User: The target is a DUF192 domain-containing protein from Arcobacteraceae: MPMKTIFLLHTLFLSLFATITPDYFTKEGFCVVETKEQKILGLTRFNTKKEFQKSCNSKMIFKYKEDRCRYFTMKSMKFNIYIEDRDQKTLFRVGEIREVCGKTIIEEIID
The starting minibinder is: MLVPEERMEELVKAVKSDDNDRYFELVRKYNLTPSQEALVYYRAVQEGRPPEKASIGGLGAEEIIEFAKEILAQ

Modelled complex:
């Protein structure tokens, strides 16, 4: 196989893999996102609750180095979720922007 | 890695006007990466968009700007 062709296939595979796969999974199968790229993607990689359930079991866990308050947005989302910060777990609706605080933020399927 | 200036102008306009439907239409049309989205956001902030309204996923405004600066420093 020519080196240019092997490189293109490898690059395409890595790009697709990075888009679909989070940084890692917990023992329970929950998606964990720690890198800035994966945090930007978040749940927007999923079109349906079924895709989210299948890929992440029920949760996507955002891990940060510092306990801070950050704005999370649902403006690109297609379904509602629960969002859990250090204080509480609340309904987070499509189209909302909300400030949440903590070192760990959890986005969780409803149902 | 970088976004062509004509596309950047279109994207930044959508971000500054809070037109999320248009923004994500352009993201899909131009097949933007998360790194490129950070650069768009940073440019919009430089052009006067308040940094406290994040339009990108689970990163806060300061983290997106920091990421964009890291990209540009490469």
Where do they meet?

Model: The binder's Pro34, Ile56, Leu59 and Phe67 gather around Ile40 on a target helix. Binder Glu62, Glu63 and Glu70 form salt bridges with target Arg68, Arg70 and Lys36, respectively. All structures and outcomes here are computed, and none has been checked by experiment.

User: What does p.Glu37Leu/p.Glu62Lys do to the binder?

Model: It ranks far worse, with no reliable pose. Binder Glu37 only grazes target Ile40 in the parent, but Glu62 pairs with target Arg68, where lysine could turn attraction into repulsion.

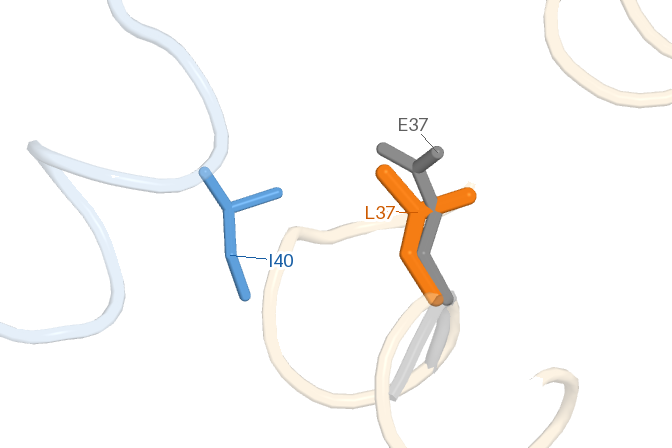
p.Glu37Leu overlaid on the parent's pose near target Ile40, with the old side chain gray, the new one orange and target residues blue. In every panel, a dashed line is a polar contact in that particular model; the description keeps to bonds found in a majority of the models.

User: And p.Ala38Met/p.Glu70Ser?

Model: A large predicted loss, with uncertain docking. Serine cannot keep binder Glu70's salt bridge to target Lys36, and methionine adds bulk where Ala38 just brushes target Ile40.

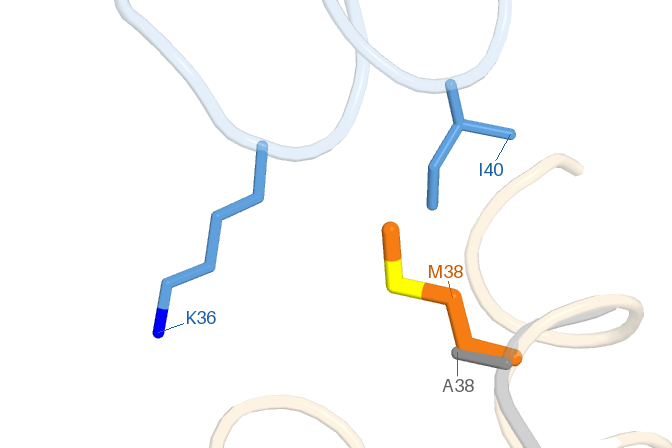
p.Ala38Met overlaid on the parent's pose, with target Lys36 and Ile40.

User: What about p.Gly57Asn/p.Phe67Met?

Model: It ranks worse and has no dependable pose. The binder's loop residue Gly57 lies lightly against target Lys39, Ile40 and Tyr71 to Thr73, perhaps leaving little room for asparagine. Methionine also removes the binder ring resting on target Lys36, Glu37 and Ile40.

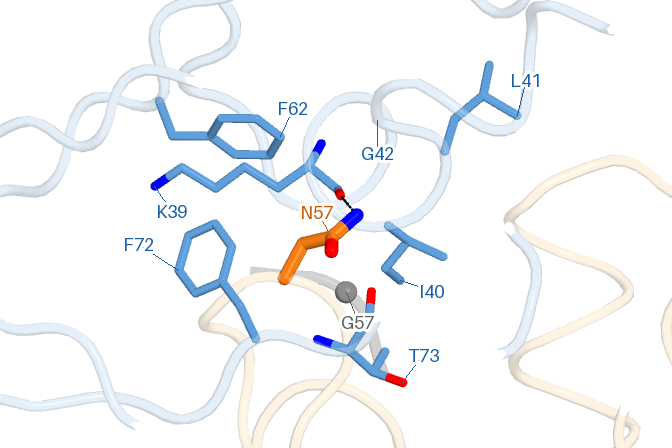
p.Gly57Asn among target residues including Lys39, Ile40 and Phe72.

User: How does p.Leu59Lys/p.Glu70Lys fare?

Model: It is a much poorer predicted binder, with no convincing placement. Binder Leu59 sits against target Lys36, Lys39 and Ile40, and Glu70 pairs with that same Lys36. Both mutations bring positive charge to an already positive patch, so repulsion is plausible.

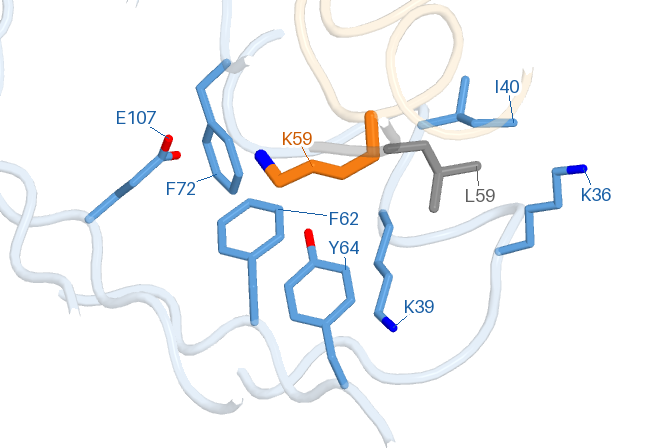
p.Leu59Lys with target residues including Lys36, Lys39 and Ile40.

User: And p.Leu59Tyr/p.Phe67Tyr?

Model: This ranks far worse, its pose unresolved. Both original side chains lean on the target helix around Lys36 and Ile40. Tyrosine reshapes binder position 59 considerably but adds only a hydroxyl at 67, so the first seems the likelier disturbance.

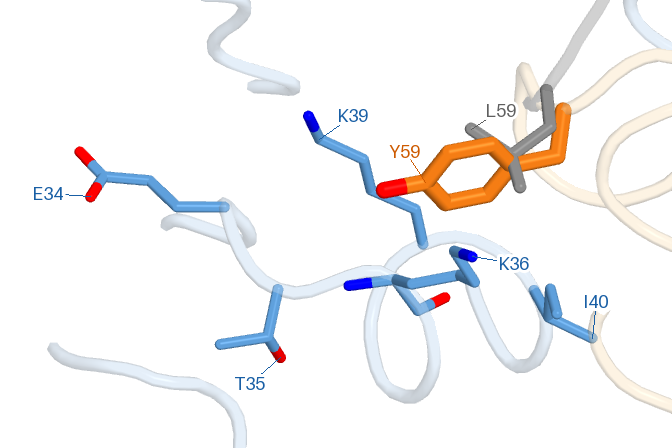
p.Leu59Tyr beside target Lys36, Lys39 and Ile40.

User: What happens with p.Ile56Asn/p.Phe67Tyr?

Model: It is a large predicted gain and becomes the parent. Where binder Ile56 simply touches target Ile40, asparagine hydrogen-bonds to that residue's backbone and to target Ser76, and contacts Thr44. Binder Tyr67 keeps the ring's packing and adds a hydrogen bond to target Glu37.

The binder's own Glu37 and Leu32 backbone now engage target Arg45, though some contacts lapse, including binder Glu63's bridge to target Arg70. The new polar bonds may fix the pose, but neither mutation is tested alone.

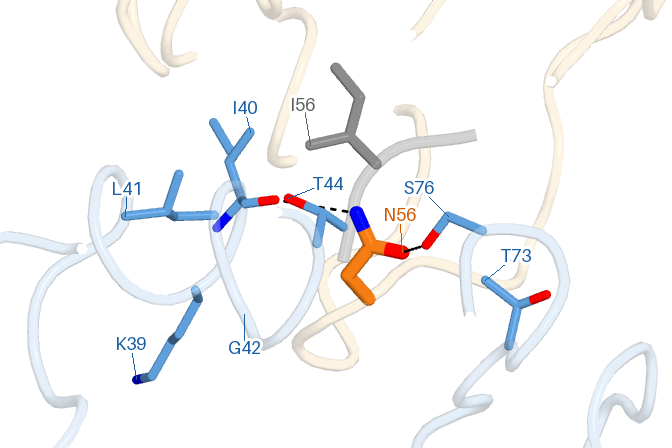
p.Ile56Asn with target Ile40, Thr44 and Ser76, the old binder overlaid on the new pose.

User: What about p.Leu32Gln/p.Gly57Trp?

Model: It ranks far below the new parent and lacks a credible pose. Both binder loop residues bond through their backbones, Leu32 to target Arg45 and Gly57 to target Lys39 and Tyr64. Tryptophan probably cannot fit where glycine approaches so closely.

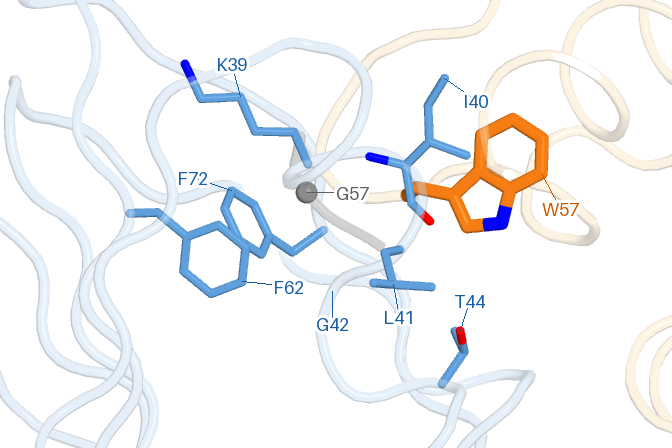
p.Gly57Trp overlaid on the parent's pose, with target Lys39, Ile40 and Phe72.

User: And p.Asn56Ile/p.Glu66Trp?

Model: The predicted loss is large, and the docking is unclear. Isoleucine cannot make binder Asn56's side-chain hydrogen bonds to target Ile40 and Ser76. That fits an important role for asparagine, although tryptophan, replacing a glutamate that skims target Lys36, could also hurt.

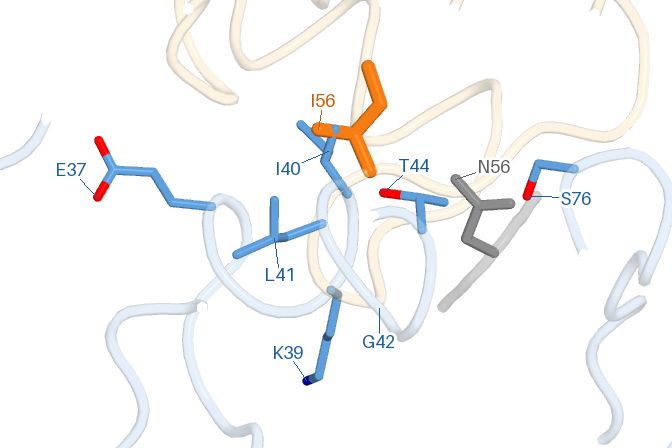
p.Asn56Ile overlaid on the parent's pose, with target Ile40, Thr44 and Ser76.

User: How about p.Glu37Leu/p.Ala54Lys?

Model: A far poorer predicted binder, without a settled pose. Leucine cannot form binder Glu37's bridge to target Arg45, and a long, charged lysine may sit badly where little Ala54 meets target Tyr71 and Ile97.

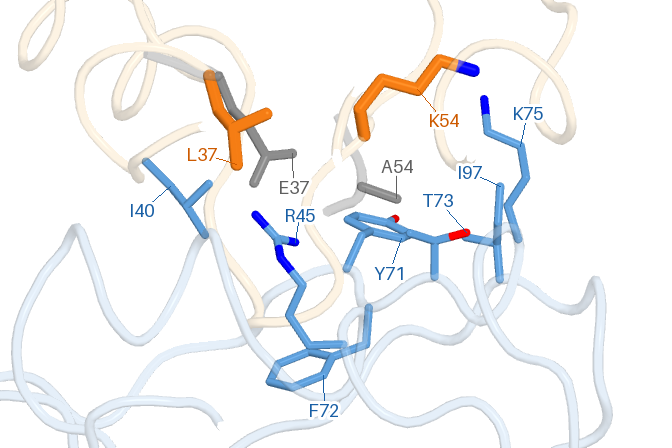
p.Ala54Lys and p.Glu37Leu overlaid on the parent's pose, with target Arg45, Tyr71 and Ile97.

User: What does p.Asn20Ile/p.Gly60Tyr do?

Model: It ranks better and is carried forward as the parent. Binder Gly60 has no lasting target contact, whereas tyrosine lies against target Arg68 and Arg70 and hydrogen-bonds to the Cys69 backbone. Aromatic rings suit arginine's flat, charged end. Binder Ile20 also packs against target Lys75, which asparagine hardly reaches.

Together these seem to outweigh losing the binder's Asp21 and Glu63 bridges to target Lys78 and Arg68, and its Tyr67 hydrogen bond to target Glu37.

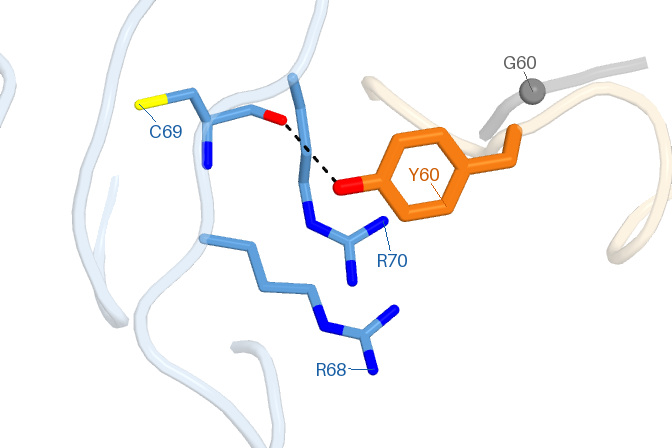
p.Gly60Tyr with target Arg68, Cys69 and Arg70.

User: And p.Gly58Ala/p.Ala73Ser?

Model: It ranks far worse, with no trustworthy pose. Binder Ala73 has no regular target partner, while the Gly58 backbone bonds to target Arg70. Even a methyl group might crowd or bend this loop.

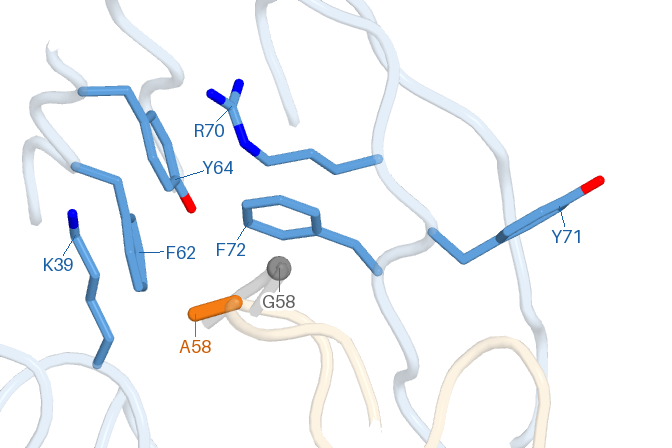
p.Gly58Ala with target residues including Tyr64, Arg70 and Phe72.

User: What about p.Glu37Gln/p.Gly58Ala?

Model: Another large predicted loss, its placement in doubt. Glutamine keeps binder Glu37's shape but lacks the charge that pairs with target Arg45, and alanine may again disturb the backbone bond to target Arg70.

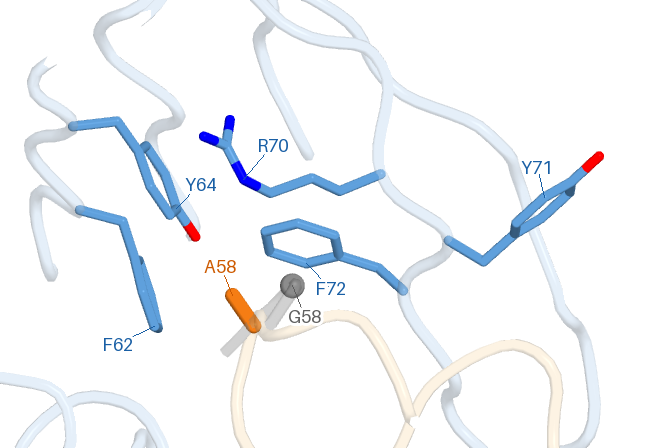
p.Gly58Ala near target Arg70, Tyr71 and Phe72.

User: And p.Pro51Val/p.Ala54His?

Model: It ranks much worse. Neither residue at binder position 51 holds a target contact. Binder Ala54 nestles against target Tyr71, Thr73 and Ile97, but histidine keeps only Ile97. The binder also loses Ser55's backbone bond to target Tyr71 and its links to target Arg45, despite new contacts with target Lys75 and Ile40. The larger ring may push the loop off the strand, or losing proline may loosen it.

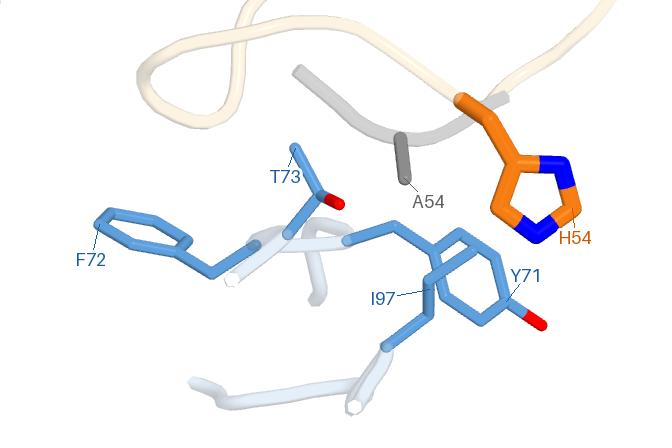
p.Ala54His with target Tyr71, Phe72, Thr73 and Ile97.

User: How does p.Glu37Ala/p.Glu66Lys do?

Model: Predicted binding is far poorer, and no firm pose emerges. Alanine removes the binder's bridge to target Arg45, while lysine at 66 puts positive charge near target Lys36, which the glutamate only skirts.

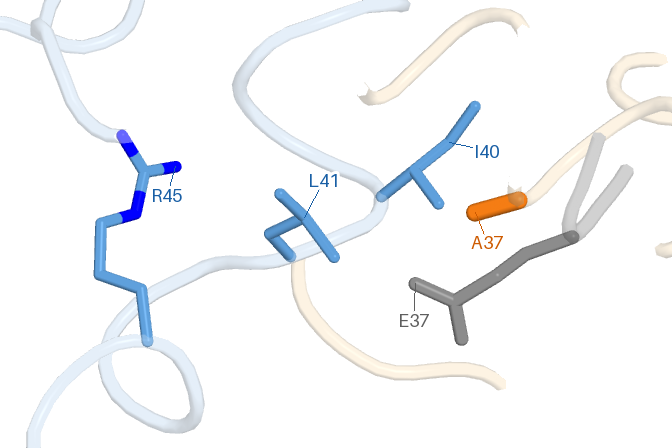
p.Glu37Ala with target Ile40, Leu41 and Arg45.

User: And p.Tyr41Leu/p.Gly58Ala?

Model: The result is a large predicted loss with an uncertain pose. Binder Tyr41 has no persistent target contact, so contacts cannot explain its part. Gly58, bonded to target Arg70, is the stronger suspect, since alanine there fares badly with every partner mutation tried.

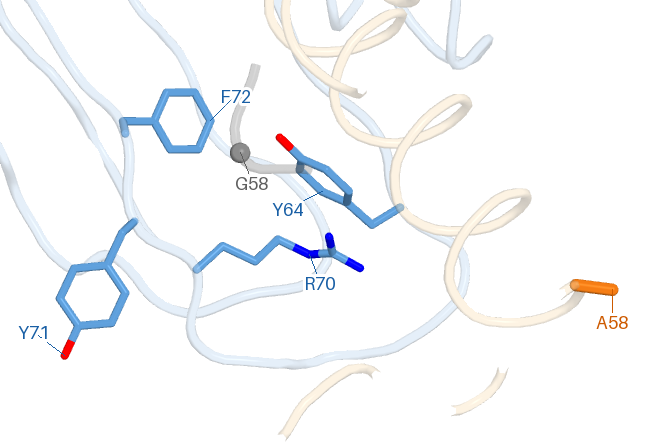
p.Gly58Ala overlaid on the parent's pose, with target Tyr64, Arg70, Tyr71 and Phe72.

User: What about p.Leu32His/p.Glu63Asp?

Model: It ranks far worse and cannot be placed reliably. Binder Glu63 bridges to target Arg70 in this parent, and the shorter aspartate may not reach. Histidine could also shift the binder backbone that bonds to target Arg45.

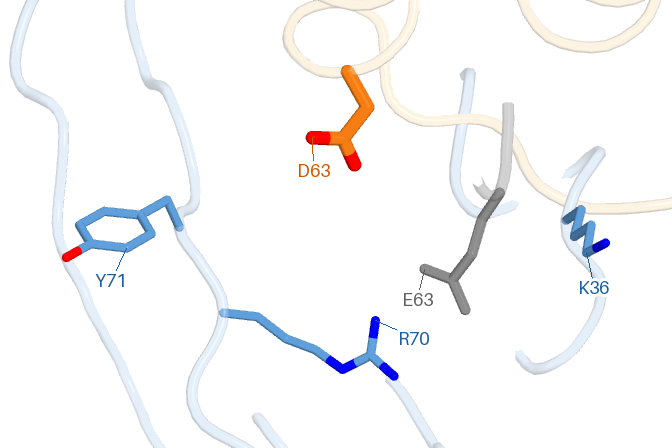
p.Glu63Asp overlaid on the parent's pose, with target Lys36, Arg70 and Tyr71.

User: Which design is best overall?

Model: The one carrying p.Asn20Ile/p.Ile56Asn/p.Gly60Tyr/p.Phe67Tyr, which ranks far better than the start and has a confident predicted interface: MLVPEERMEELVKAVKSDDIDRYFELVRKYNLTPSQEALVYYRAVQEGRPPEKASNGGLYAEEIIEYAKEILAQ

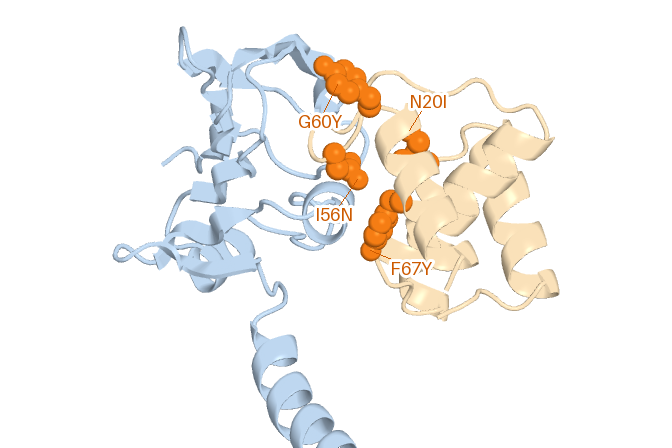
The final complex, with the target pale blue, the binder pale orange and side chains that differ from the start as orange spheres.

User: So what does this target want from a binder?

Model: The predictions favor a close-fitting binder loop between the target's Ile40 helix and Tyr71 strand: small Ala54, backbone bonds from Ser55, Gly57 and Gly58, a hydrogen-bonding Asn56, aliphatic Leu59, and aromatic Tyr60 against the target's arginines. Around it, they favor binder Pro34 and Tyr67 on the target helix, nonpolar Ile20 against target Lys75, and full-length glutamates at binder positions 37 and 63 for target Arg45 and Arg70.

They disfavor added bulk at binder positions 54, 57 and 58, replacing Leu32 or Leu59, and lysines facing the target's positive patches. Because every mutation comes paired with another, each single-position preference remains an inference.